# Shaping an antibody against thioredoxin

The starting design is an antibody Fv that sits on thioredoxin from Tissierellia mainly through its light-chain loops.

Target: MKVVENISENTLLFFKTNSCAICDSMIEKLFTELKDIDIDLKIVQIEEEPALKGKYLVFTAPTLLYLKNGNEIFRESGFFDFPKIIHILENELQLN

Starting design: VH: QVQLVQSGAEVKKPGSSVKVSCKASGGTKGRPLLSWVRQAPGQGLEWMGGILNPPGNTNYAQKFQGRVTITADESTSTAYMELSSLRSEDTAVYYCARMGSIDEDDDDDDFENQFIWGQGTTVTVSS VL: QSALTQPASVSASPGQSITISCTGTSSGFVNFEFVSWYQQHPGKAPKLLIFDDNKQSSGVSHRFSGSKSGNTASLTISGLQAEDEADYYCSSHFGDRVLVFGTGTKVTVL

Numbering runs sequentially along each chain. Heavy-chain L33 and light-chain F34 and H93 gather around target F59, with F34 also reaching target I46, K53 and T60. Light-chain F29 rests on target F79, and light-chain E33 hydrogen-bonds to target T17 and S19. Salt bridges join heavy-chain R31 to target E72 and light-chain D52 to target K53.

Each round modifies the working design, the best so far, and is judged against it. All structures and outcomes here are computed estimates, not measurements.

## CDR-H3 and the light-chain loops

Would you expect heavy-chain D103→N/light-chain F29→L to destabilise the complex? No, its stability likely stays the same. Neither aspartate nor asparagine at 103 holds onto the target, and the smaller leucine only grazes target F79. The salt bridge from heavy-chain R31 also disappears, so neither it nor the F29 ring seems essential here. The starting design stays.

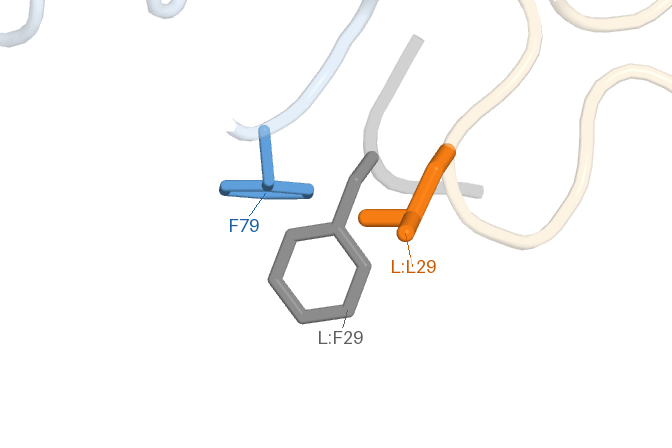
Light-chain F29→L beside target F79, with the old side chain gray, the new one orange and the target blue. These views use one predicted model apiece and draw its polar contacts as dashes; the text counts only contacts that most of the models share.

Assuming the heavy-chain F111→Y/light-chain G95→Q variant were built, would it be expected to beat the working design at binding? Most likely, yes. Tyrosine lies against target G54 and K55, where phenylalanine had no lasting contact. Glutamine extends a faint touch on target T60 and S77 to G78 and F79. Either swap could help by covering more surface, and both are kept.

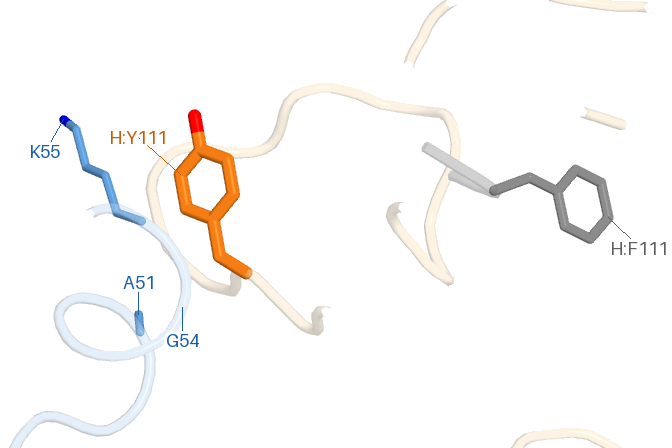
Heavy-chain F111→Y near target A51, G54 and K55, with the old binder laid onto the new pose.

## CDR-H1 and CDR-L1 around target L57 and F59

What's the binding outcome of heavy-chain P32→A? A predicted improvement. Proline made no steady contact, and alanine merely brushes target L57. Nearby, however, heavy-chain R31 settles against target Y56 and E72, and heavy-chain L52 against target R75, while heavy-chain Y111 leaves target G54. Removing proline's backbone constraint may let the loop seat better. Alanine is carried forward.

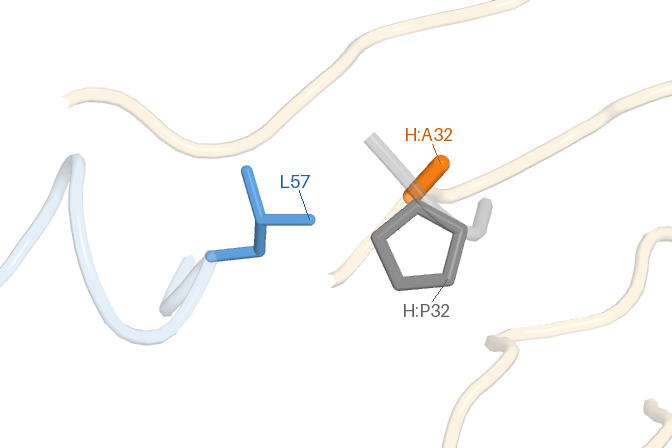
Heavy-chain P32→A beside target L57.

Is light-chain F29→M/F34→I expected to bring about stronger binding? No, predicted binding weakens, and both swaps are dropped. Position 29 is now disengaged with either residue. Isoleucine at 34 retains target K53 and F59 and adds a backbone hydrogen bond to F59, but loses T17 and I46. Light-chain E33 also loses its hydrogen bonds. The shorter, branched side chain probably cannot span this patch.

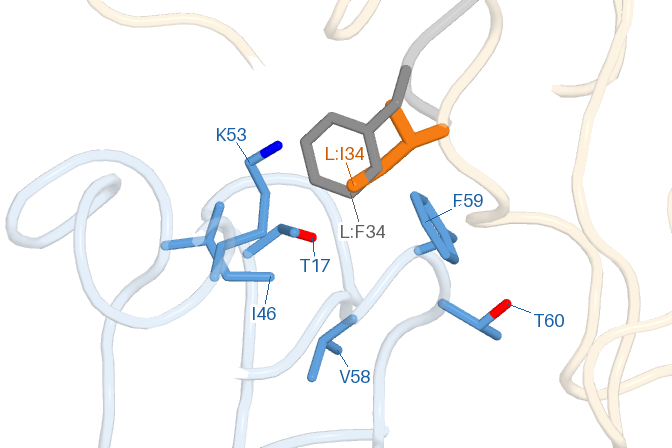
Light-chain F34→I among target T17, I46, K53, V58, F59 and T60.

## The edges near target G54 and S19

If we introduced heavy-chain I102→E, should we expect the binder to improve? No, expect no meaningful change. Isoleucine lies against target G54 and shares a backbone hydrogen bond with it, while glutamate keeps neither interaction. That contact appears dispensable, though isoleucine remains in the working design.

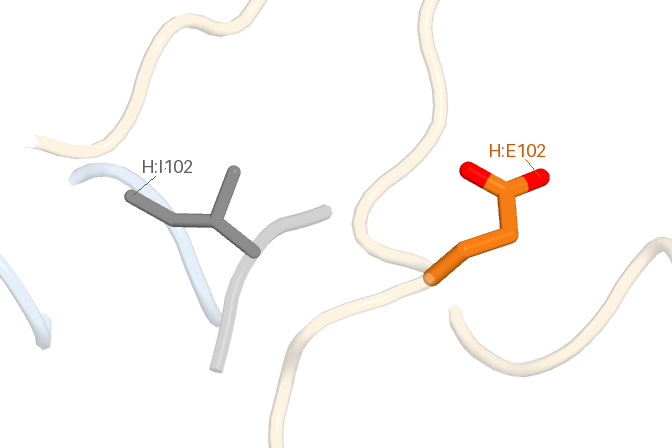
Heavy-chain I102→E, with the old binder laid onto the new pose and no target residue close enough to draw.

Would you expect light-chain N31→S to destabilise the complex? No, it is likely about as stable. One small polar residue replaces another, trading a glancing contact with target S19 for one with A61. Heavy-chain N113 gains a hydrogen bond to the backbone of target G54, without evident benefit. Asparagine stays.

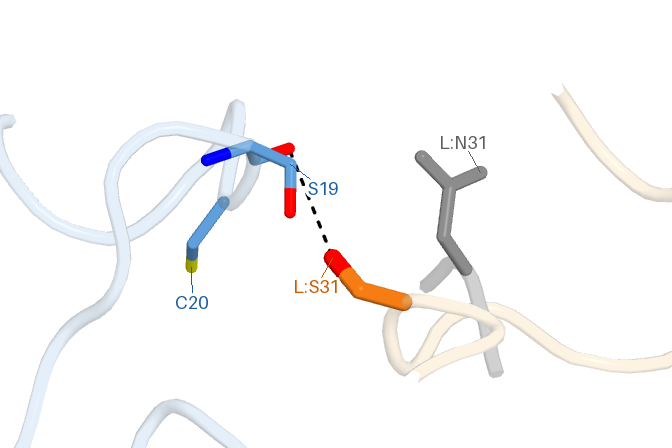
Light-chain N31→S near target S19 and C20.

## The loops around target F59 and the nearby strand

Assuming the light-chain H93→W/R97→I variant were built, would it be expected to bind better than the working design? Yes, it is predicted to. Both positions contact target F59 before and after, but tryptophan offers a broader ring, and isoleucine removes a positive charge close to target R75.

Elsewhere, heavy-chain L52 reaches target L57, heavy-chain R31 hydrogen-bonds to the backbone of target K55, and the light-chain D96 backbone bonds to target T60. Better burial of F59 and less repulsion are both plausible reasons, and the swaps go forward together.

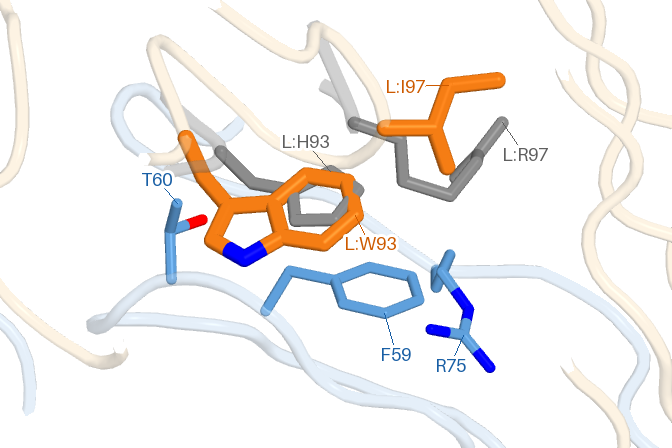
Light-chain H93→W/R97→I around target F59, T60 and R75.

What does heavy-chain G100→T/light-chain F34→M do to binding? No meaningful shift is predicted, and neither is adopted. Position 100 only skims target L57 either way. Methionine loses target T17 but keeps I46, K53 and F59, while heavy-chain R31 loses its bond to target K55. A long, flexible hydrophobic side chain can apparently stand in for the ring.

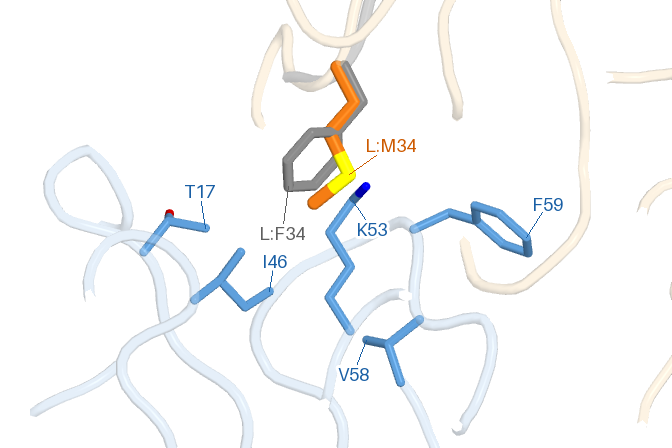
Light-chain F34→M among target T17, I46, K53, V58 and F59.

Does heavy-chain P55→I/M99→I strengthen modelled binding? Yes, stronger binding is predicted. Isoleucine at 55 keeps proline's contact with target E72 and adds F74, a suitably hydrophobic partner. Isoleucine at 99 gives up target L57 but stays on F59. The bond from heavy-chain R31 to target K55 is lost. The added nonpolar contact may explain the gain, although neither swap is tested alone. Both join the working design.

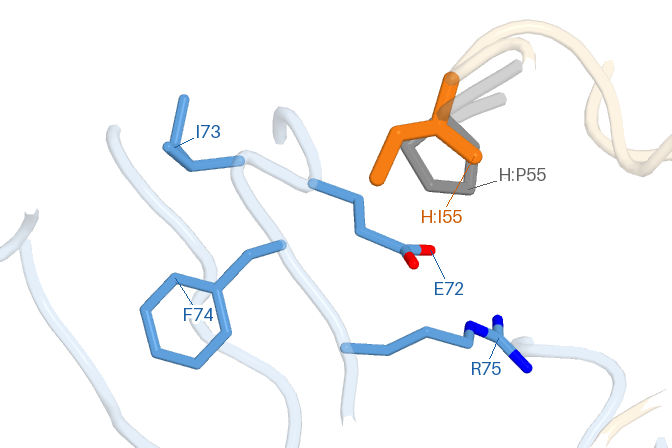
Heavy-chain P55→I beside target E72, I73, F74 and R75.

## CDR-L1 and its neighbours, from target T17 to R75

If we introduced light-chain E33→Y/D96→T, should we expect an improvement? No, expect a decline. Tyrosine rests on target T60 and A61, giving up glutamate's hydrogen bonds to T17 and S19. Threonine exchanges the backbone bond to target T60 for contact with R75 and a hydrogen bond to S77. Heavy-chain L52 and light-chain I97 also slip off target L57 and F59, respectively. The new contacts seemingly cannot repay these losses, so the pair is discarded.

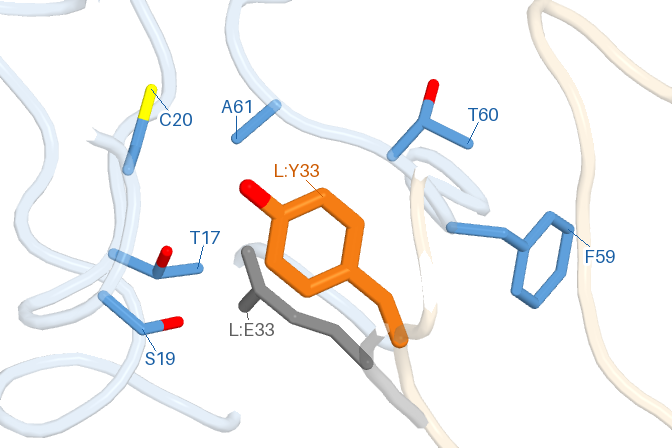
Light-chain E33→Y near target T17, S19, C20, F59, T60 and A61.

Would you expect heavy-chain L33→R/light-chain F34→Y to destabilise the complex? Yes, it is likely destabilised. Arginine keeps target F59 and hydrogen-bonds to the L57 backbone, but brings positive charge near R75. Tyrosine loses target T17 and I46, perhaps because its hydroxyl fits poorly. Light-chain D96 gains a salt bridge to target R75, yet heavy-chain L52 and I55 lose target L57 and F74. Neither swap is kept.

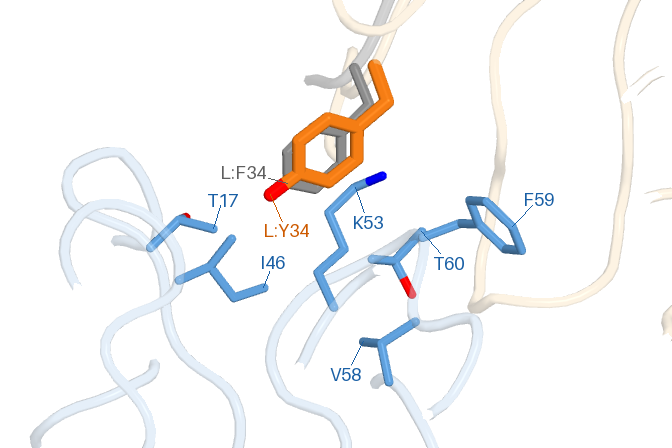
Light-chain F34→Y among target T17, I46, K53, V58, F59 and T60.

## The heavy-chain face, from target P50 to F59

If the heavy-chain L33→F/I99→V variant were built, would it be expected to outbind the working design? Probably not; it would fall short. Both positions still touch target F59, one with more bulk and one with less. The light chain gains some packing, but heavy-chain L52 leaves target L57, and hydrogen bonds from heavy-chain N113 and light-chain D96 vanish. Reshaping the pocket may disturb its surroundings, and the pair is set aside.

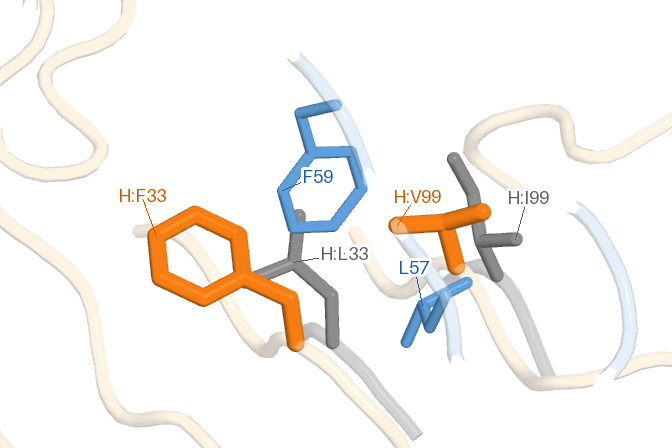
Heavy-chain L33→F/I99→V beside target L57 and F59.

What's the binding outcome of heavy-chain L52→F/I102→V? A predicted reduction, so the working design stands. Position 52 still meets target L57 and R75, and position 102 still meets G54, so their own contacts explain little. Heavy-chain I55 does lose target F74, possibly displaced by the larger ring in its loop.

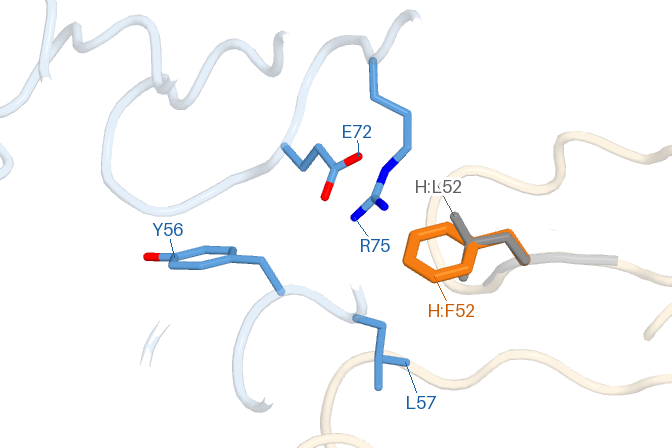
Heavy-chain L52→F among target Y56, L57, E72 and R75.

Is heavy-chain E104→N/Y111→I predicted to bring about stronger binding? No, modelled binding roughly matches the working design, which is retained. Position 104 shifts a faint contact from target K55 to A51. Tyrosine, by now resting on target P50 and A51, gives way to an isoleucine with no stable partner, and heavy-chain I102 loses its packing against target G54. This edge again looks tolerant.

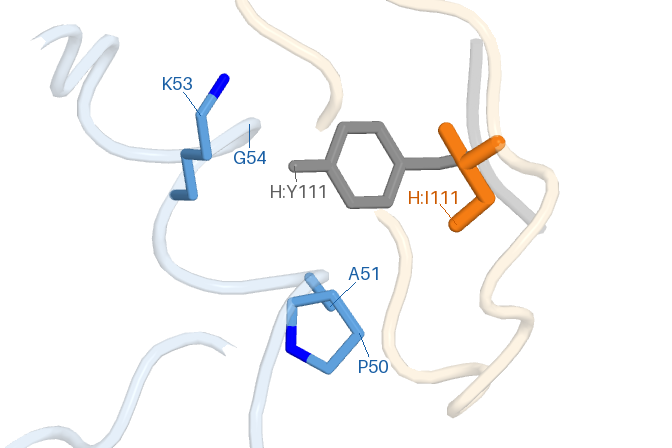
Heavy-chain Y111→I near target P50, A51, K53 and G54.

Should we expect heavy-chain L33→G/Y111→F to improve the binder? No, a decline is expected. Glycine loses leucine's hold on target F59 and scarcely reaches L57, while the ring at 111 moves from target P50 and A51 to G54 and K55. Heavy-chain L52 and S101 both come away from target L57. A gap beside F59 is a plausible cause, though the swaps are not separated. Both are left behind.

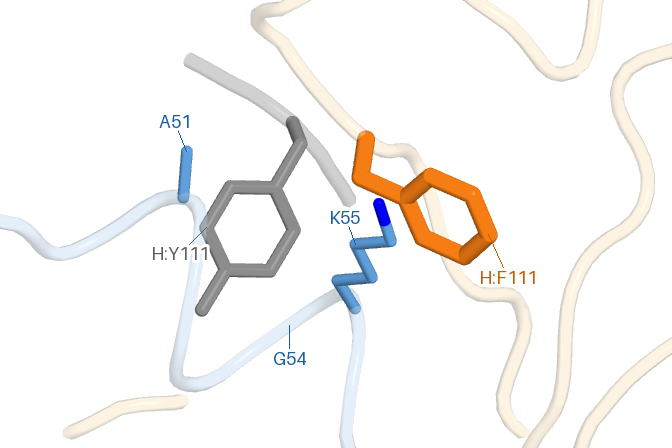
Heavy-chain Y111→F near target A51, G54 and K55, with the old binder laid onto the new pose.

## The whole interface

The best design carries heavy-chain P32→A/P55→I/M99→I/F111→Y and light-chain H93→W/G95→Q/R97→I. It is predicted to bind far better than the start, with a confidently modelled interface.

Final design: VH: QVQLVQSGAEVKKPGSSVKVSCKASGGTKGRALLSWVRQAPGQGLEWMGGILNPIGNTNYAQKFQGRVTITADESTSTAYMELSSLRSEDTAVYYCARIGSIDEDDDDDDYENQFIWGQGTTVTVSS VL: QSALTQPASVSASPGQSITISCTGTSSGFVNFEFVSWYQQHPGKAPKLLIFDDNKQSSGVSHRFSGSKSGNTASLTISGLQAEDEADYYCSSWFQDIVLVFGTGTKVTVL

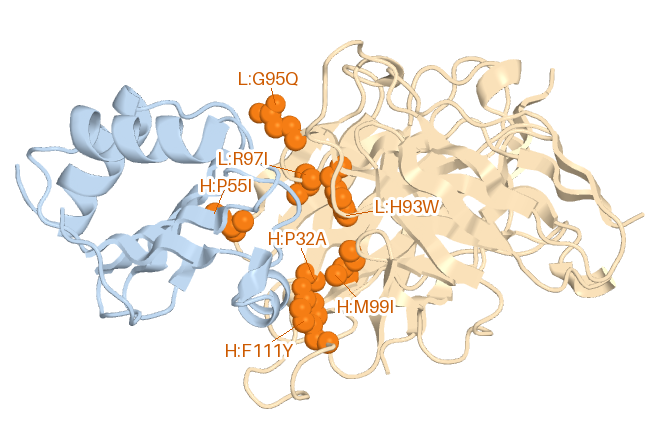
The final complex, with the target pale blue, the binder pale orange and side chains that differ from the start as orange spheres.

So what does this target want? The predictions favor a hydrophobic enclosure for target F59, built from heavy-chain L33 and I99 and light-chain F34, W93 and I97. At light-chain 34, they prefer a side chain that also reaches target I46, as phenylalanine and methionine do. Alongside, they favor alanine over proline at heavy-chain 32, and aliphatic residues at heavy-chain 52 and 55 to cover target L57 and F74.

Around that core, the favored design keeps acidic partners: light-chain E33 for target T17 and S19, and light-chain D52, never varied, for target K53. Heavy-chain 102 and 111 appear more forgiving. Although most of the evidence comes from paired swaps, the predictions argue against positive charge at heavy-chain 33 or light-chain 97 near target R75, against removing the side chain of heavy-chain L33, and against aromatic replacements for heavy-chain L33, heavy-chain L52 or light-chain E33.